# Editing a minibinder against a SprT-like protein

Target, a SprT-like domain-containing protein from Armatimonadota (possibly one domain of it): MSRSDEVVERAALTARLWSEFDRLNLAFFDGDLTLREIRVSTRKQYGGYYRKSESLIVVSWPAYRQHGWEETINTFRHEVAHLVHLDHSRAFWTLAERLGCTKRHASPPKERSHAYCRFVYECPSCKAQLFRRKRIVRASCGRCDRAFNPAFQLRLVSSTATRQKSGEA

Starting design, an 82-residue minibinder: QEDLEEMTDDELLDLLEQVKGELDEELEKAEEQEEEESISFAEYYVIQGNIQANYVRTKAIIKELNKRGISMFFGFPFLNLQ

The two are predicted to dock like this:
Amino acid sequence: MSRSDEVVERAALTARLWSEFDRLNLAFFDGDLTLREIRVSTRKQYGGYYRKSESLIVVSWPAYRQHGWEETINTFRHEVAHLVHLDHSRAFWTLAERLGCTKRHASPPKERSHAYCRFVYECPSCKAQLFRRKRIVRASCGRCDRAFNPAFQLRLVSSTATRQKSGEA
Amino acid sequence: QEDLEEMTDDELLDLLEQVKGELDEELEKAEEQEEEESISFAEYYVIQGNIQANYVRTKAIIKELNKRGISMFFGFPFLNLQ
């Protein structure tokens, strides 16, 4: 995509988001909401944000390029709900769902840490341990032998009974 | 560790971009290691340590941004920190 085509496409995205804001505002708020600015950013590690002090919604251009309109509009509808509820309360999520935000993103899920690894495996020789969310099918200790070696096959030594064992996400 | 309160909003957003990117790289390394038939514990501990460090940094930055009235949304399927 040429640089001039990118400038045009970014402007088109911004205009499309303003059209969606106007639609939501009329349909759900009788036109009573005010939004000062919509901006498109080059940051890619998050879909967007709302900044209360400037009445500003920002969406990620790289995210739009990678995931398309459906992901971007979901982000935008989430941010529009923040004009009414700044936190992620029950009232916020009720409103966001009404506006058509069909995917939740909350704080990082608690299962990101070792606390949610159900399985502890141990080398029978060197006693080193590792934590896994899924059962190991077949692996051996790389400290004792760089290649697979059944003499150092990792053994399950602890399993926390959880609902994740049933295949739930 | 970082003096987040002294940073501008844009500096915090740039730092979040960097730290979240580093976290995602380490998560990818962890997934690749899960497929190995012989698992290096030295590499495992480094990867897990880096995941934890960057996870803590990410949460601290988001918390500071929230104090400033900036509410983040990670709308990408693989940017929801599992």
């Amino acid at each position: 995509m040429s640089r001039s085509d990118e400038v045009v496409e970014r402007a088109a995205l911004t205009a499309r988001l303003w059209s969606e804001f106007d639609r939501l505002n009329l349909a759900f708020f009788d036109g009573d909401l005010t939004l000062r600015e919509i901006r498109v950013s080059t940051r890619k590690q998050y879909g967007g944000y709302y900044r209360k002090s400037e009445s500003l919604i920002v969406v990620s251009w790289p995210a739009y390029r990678q995931h398309g309109w459906e992901e971007t509009i979901n982000t935008f509808r989430h941010e529009v709900a923040h004009l009414v509820h700044l936190d992620h309360s029950r009232a916020f999520w009720t409103l966001a769902e009404r506006l058509g935000c069909t995917k939740r993103h909350a704080s990082p899920p608690k299962e990101r840490s070792h606390a949610y690894c159900r399985f502890v495996y141990e080398c029978p020789s060197c006693k080193a341990q590792l934590f896994r969310r899924k059962r190991i099918v077949r692996a051996s200790c790389g400290r004792c032998d760089r290649a697979f070696n059944p003499a150092f096959q990792l053994r399950l030594v602890s399993s926390t009974a959880t609902r994740q064992k049933s295949g739930e996400a | 560790q970082e003096d987040l309160e002294e940073m501008t909003d844009d500096e915090l957003l740039d730092l979040l971009e960097q730290v979240k990117g580093e976290l995602d790289e380490e998560l990818e390394k962890a997934e690749e290691q899960e497929e190995e038939e012989s698992i290096s514990f030295a590499e495992y501990y480094v990867i897990q340590g880096n995941i934890q460090a960057n996870y803590v940094r990410t949460k601290a930055i988001i918390k500071e941004l929230n104090k400033r009235g900036i509410s983040m949304f990670f709308g990408f399927p693989f940017l929801n920190l599992q």

Binder helix 1 began against the target's Arg43–Tyr46 loop, with aspartates facing target Arg43 and Arg51. A short binder strand, Ile70–Phe73, paired with the target's Gly47–Arg51 strand and led into a tail near target His105. Binder helix 2 and the loop before it covered a second patch, around target Leu130 and Ser140.

All structures and outcomes here were predicted by a model, and none was checked by experiment. Each trial edited the best design so far, called the template, and was compared with it.

## Helix 2 and the paired strand

Trial 1 combined Phe41→Ile and Ile70→Leu, and ranked worse. Binder Phe41 had rested against target residues including Leu130, Cys141 and Leu154, and binder Ile70 against target Tyr49 and Arg51. Both edits kept hydrophobic character while changing shape, so fit may have mattered, but the variant could not be placed reliably enough to tell.

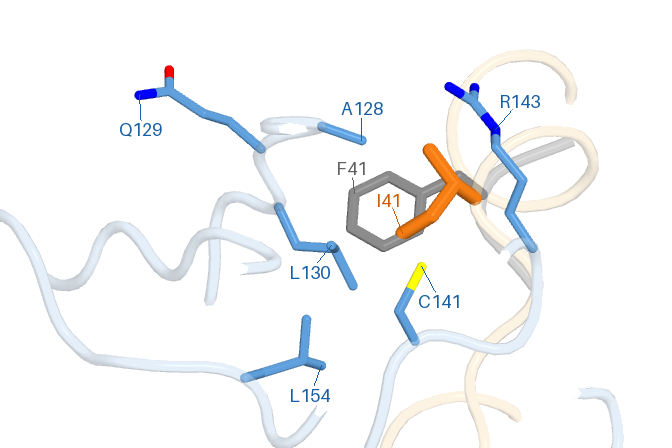
Phe41→Ile near target Leu130, Cys141 and Leu154, with the old side chain gray, the new one orange and target residues blue. Here and below, any dashes link polar atoms that lie close in one sampled model; only those that persist from model to model count as bonds in the text.

## Helix 1 along the target's basic loops

Trial 2, Lys20→Ile, was predicted to be strongly beneficial and became the template. Both side chains lay against target Gln45. Elsewhere, binder Glu34 gained a salt bridge to target Arg132, while binder Pro77 and Asn80 reached target His105 and His88, respectively. Isoleucine plausibly preserved the packing while removing a positive charge near a loop that already carried arginine and lysine.

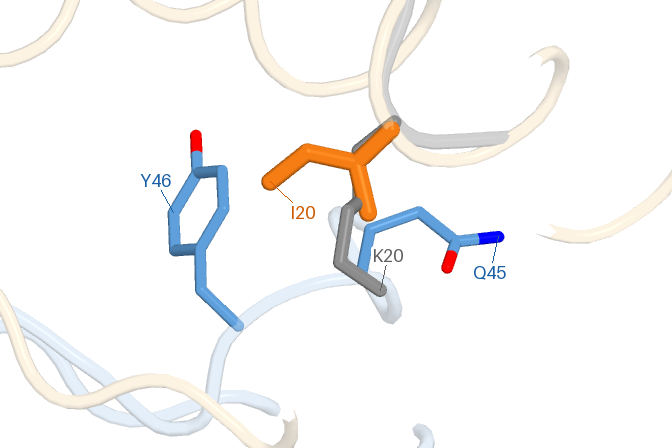
Lys20→Ile beside target Gln45 and Tyr46.

In trial 3, Leu13→Tyr with Tyr44→Ile left the design far less likely to bind, by the model. Binder Leu13 had nestled against target Arg43 and Tyr49, and binder Tyr44 had touched target Leu130 and hydrogen-bonded to the backbone of target Phe131. A ring at position 13 may have been too bulky, and isoleucine has no hydroxyl to offer, but without a trustworthy pose neither explanation could be checked.

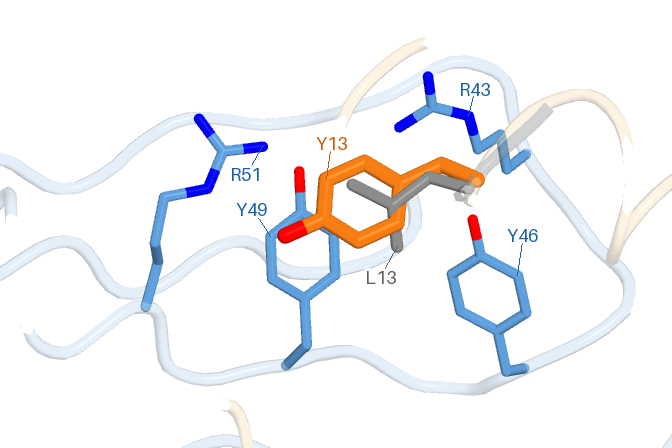
Leu13→Tyr, with the variant laid onto the earlier pose, among target Arg43, Tyr46, Tyr49 and Arg51.

Trial 4 paired Leu13→Ile with Glu34→Gly and was expected to hurt. Binder Ile13 still met target Arg43 and Tyr49, but its backbone hydrogen bond to target Tyr46 gave way to simple packing. Binder Gly34 lost the salt bridges to target Arg132 and Arg133. Either loss could have contributed, as could the lower helix propensity of both new residues.

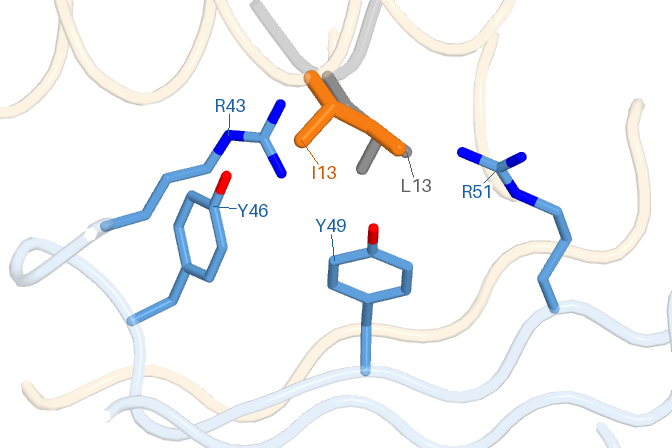
Leu13→Ile among target Arg43, Tyr46, Tyr49 and Arg51.

Trial 5 introduced Glu17→Asp and Gly75→Ser, which ranked better and were both carried forward. Binder Asp17 held the same hydrogen bonds to the backbone of target Lys44 and Gln45 with a shorter, less flexible side chain. Binder Ser75 settled against target Ala106 and Pro108, which glycine had only grazed. The pose shifted, and binder Asp10 gained a salt bridge to target Arg43. Both edits may have reduced flexibility, though neither could be credited alone.

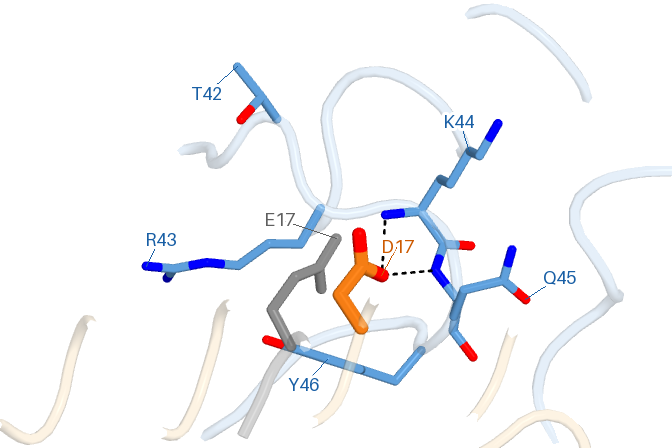
Glu17→Asp beside target Arg43, Lys44 and Gln45.

Leu16→Lys and Glu25→Arg, in trial 6, were predicted to destabilize the complex severely. Binder Leu16 had leaned on target Tyr46, which lysine merely brushed, and binder Asp10 lost its salt bridges to target Arg43 and Arg51. Binder position 25 had no lasting contact before or after. Lost packing and added positive charge against a basic surface were both plausible causes.

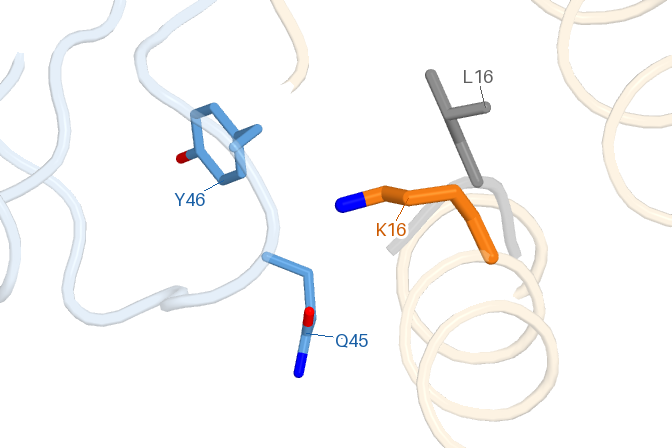
Leu16→Lys next to target Gln45 and Tyr46.

Trial 7, Asp17→Glu with Phe74→Ile, ranked worse. Binder Glu17 kept its hydrogen bonds to the target loop, and binder Ile74 still met target Tyr46 and Ala106, so the local contacts did not explain the result. The pose did move, costing the salt bridges from binder Asp9 to target Arg51 and from binder Asp10 to target Arg43.

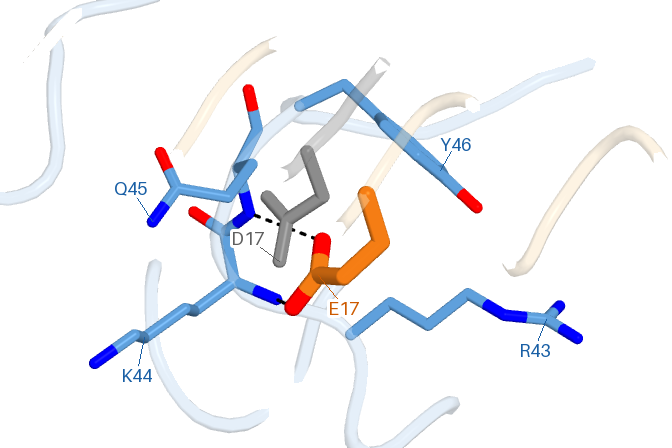
Asp17→Glu along the target loop from Arg43 to Tyr46.

For trial 8, Asp17→Gln and Leu81→Trp, the prediction was strongly deleterious. The uncharged binder Gln17 bonded to the backbone of target Lys44 but no longer to that of Gln45. Binder Trp81 found no stable partner, whereas leucine had skimmed target His88. The pose shifted and shed contacts with target Leu130 and Phe131. A short acid may suit position 17 best, although every edit there had a companion.

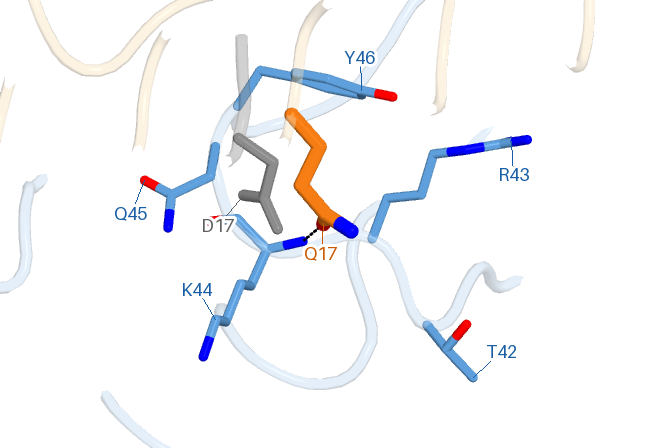
Asp17→Gln near target Arg43, Lys44 and Gln45.

Trial 9 made Glu34→Gly alone and was predicted to be neutral, leaving the template unchanged. The salt bridge to target Arg132 disappeared, so it seemed dispensable. This pointed toward Leu13→Ile as the costly edit in trial 4, though that trial had used an earlier template.

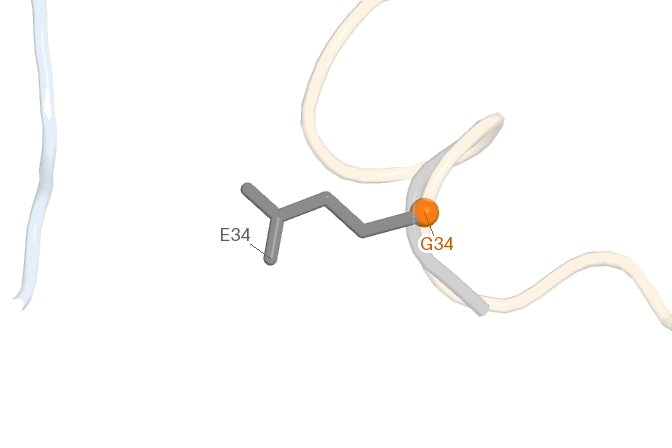
Glu34→Gly, with the old binder laid onto the new pose and no target residue near enough to draw.

## The strand, the tail and the start of helix 1

With Asp10→Leu and Asn80→Glu, trial 10 was less likely to bind, by the model. Binder Leu10 could not replace the salt bridges to target Arg43 and Arg51. Binder Asn80 had made hydrogen bonds with target His88 and Arg104, whereas Glu80 made only glancing contacts. Both edits gave up specific polar interactions, and either may have been responsible.

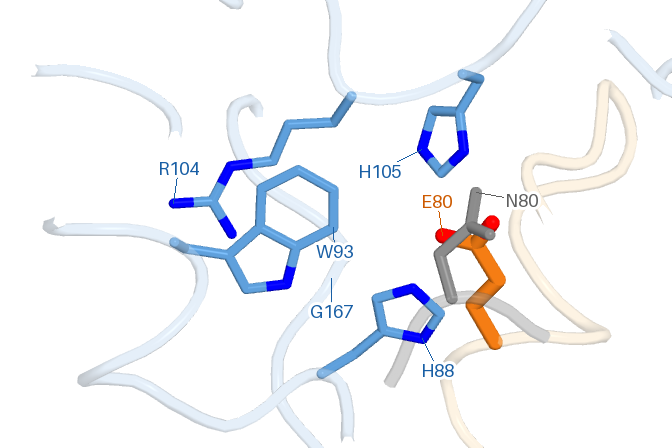
Asn80→Glu near target His88, Trp93, Arg104 and His105.

Trial 11 tried Ile70→Val and Phe76→Tyr, which ranked about the same and were not kept. The smaller binder Val70 still lay against target Tyr49 and Arg51, consistent with β-branched residues suiting a strand. Binder Phe76 had packed against target Ala115 and Tyr116, and tyrosine engaged that loop only loosely, with no evident net cost.

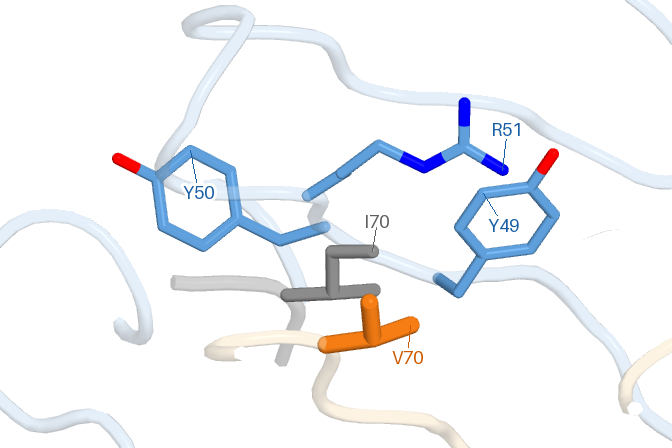
Ile70→Val against target Tyr49, Tyr50 and Arg51.

## The helices near target Arg112, Leu130 and Arg133

In trial 12, Glu28→Asp and Gln48→Ile were together predicted to stabilize the complex, and both entered the template. Binder residue 28 switched its salt bridge from target Arg112 to Arg133. Binder residue 48 stayed on target Leu130, now joined by binder Ile51 and Gln52. A nonpolar side chain probably suited that leucine better, but the two edits were not tested separately.

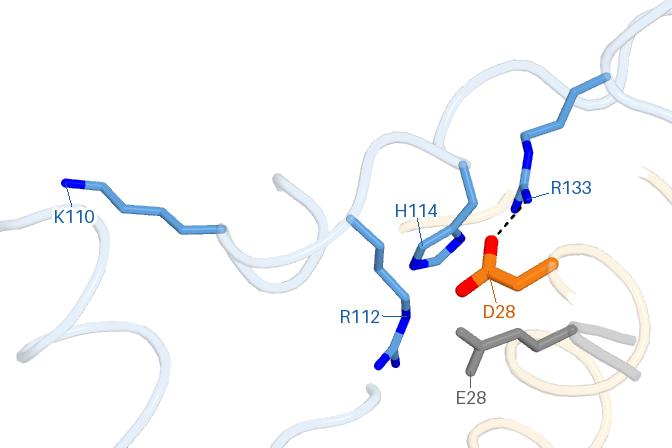
Glu28→Asp among target Lys110, Arg112, His114 and Arg133.

Trial 13, Asp24→Asn plus Gln52→Asp, ranked far worse. Binder residue 24 traded salt bridges with target Arg112 and Arg133 for a hydrogen bond to target Gln45. Binder Gln52 had touched target Ala128, Leu130 and Arg143 and bonded to the backbone of target Gly142, and the shorter aspartate retained none of this. The pose shifted, perhaps because one position had lost its charge and the other its reach.

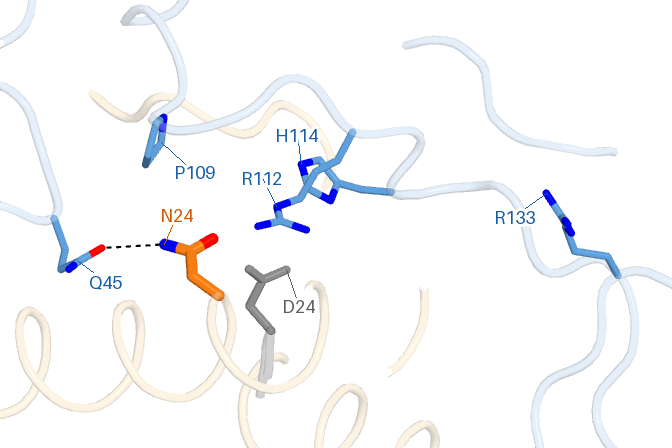
Asp24→Asn near target Gln45, Arg112 and Arg133.

## The strand and the flanking helices

Trial 14 joined Asp24→Asn to Met72→Leu and was expected to hurt badly. Binder Asn24 again lacked the salt bridges. Binder Leu72 stayed against target Tyr46 and Tyr49 but lost its backbone hydrogen bonds to target His78 and His88, and the tail moved toward target Leu130 and Ser140. Two large setbacks sharing Asp24→Asn suggested that the charge mattered, without isolating it.

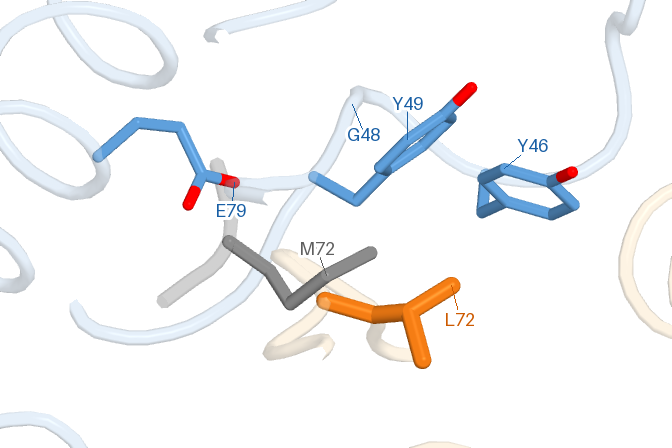
Met72→Leu among target Tyr46, Gly48, Tyr49 and Glu79.

Tyr55→Glu and Ser71→Leu, in trial 15, were predicted to be highly deleterious. Binder Glu55 gave up the ring's packing against target Gln129 and Phe131. Binder Leu71 kept its strand pairing with target Tyr50 but lacked the hydroxyl that had bonded to the backbone of target Leu86. Neighboring binder Met72 also lost its bonds to target His78 and His88, possibly through crowding.

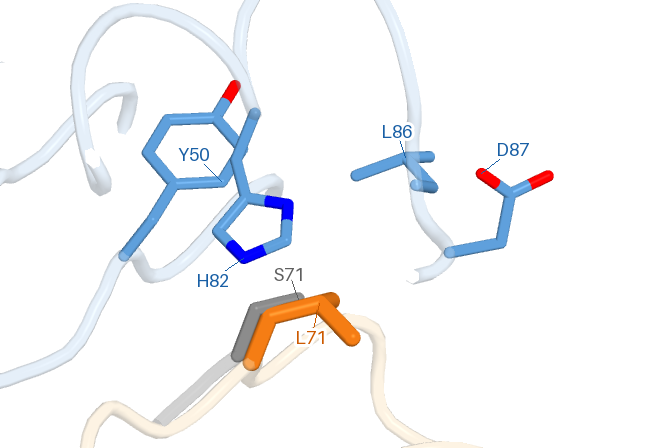
Ser71→Leu, with the old binder laid onto the new pose, near target Tyr50, His82, Leu86 and Asp87.

## The whole interface

The best design came from trial 12 and carried Glu17→Asp, Lys20→Ile, Glu28→Asp, Gln48→Ile and Gly75→Ser. It ranked far better than the start, and its interface was predicted with confidence.

Final sequence: QEDLEEMTDDELLDLLDQVIGELDEELDKAEEQEEEESISFAEYYVIIGNIQANYVRTKAIIKELNKRGISMFFSFPFLNLQ

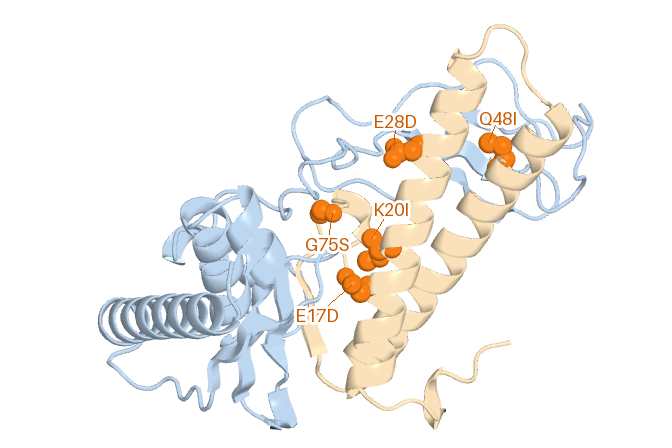
The final complex, with the target pale blue, the binder pale orange and side chains that differ from the start as orange spheres.

The predictions favored an acidic helix 1 against this basic site: binder Asp9, Asp10 and Asp14 toward target Arg43 and Arg51, binder Asp17 on the backbone of the same loop as Arg43, and binder Asp24 and Asp28 toward target Arg112 and Arg133. They favored nonpolar residues in between, with leucines at binder positions 13 and 16 and isoleucine at 20, the only gain traced to a single edit.

On helix 2, the favored design set Ile48, Ile51, Gln52 and Tyr55 over the target strand around Leu130. The binder's own strand paired with the target backbone, carrying a β-branched residue at 70, a small hydroxyl at 71, methionine at 72 and aromatic rings at 73 and the adjoining 74, followed by Ser75.

Binder position 34 appeared tolerant. Mostly on the evidence of paired edits, the predictions argued against adding positive charge to helix 1, neutralizing binder Asp10, Asp17 or Asp24, reshaping binder Leu13, enlarging binder Ser71, or placing acids at binder positions 52 and 55.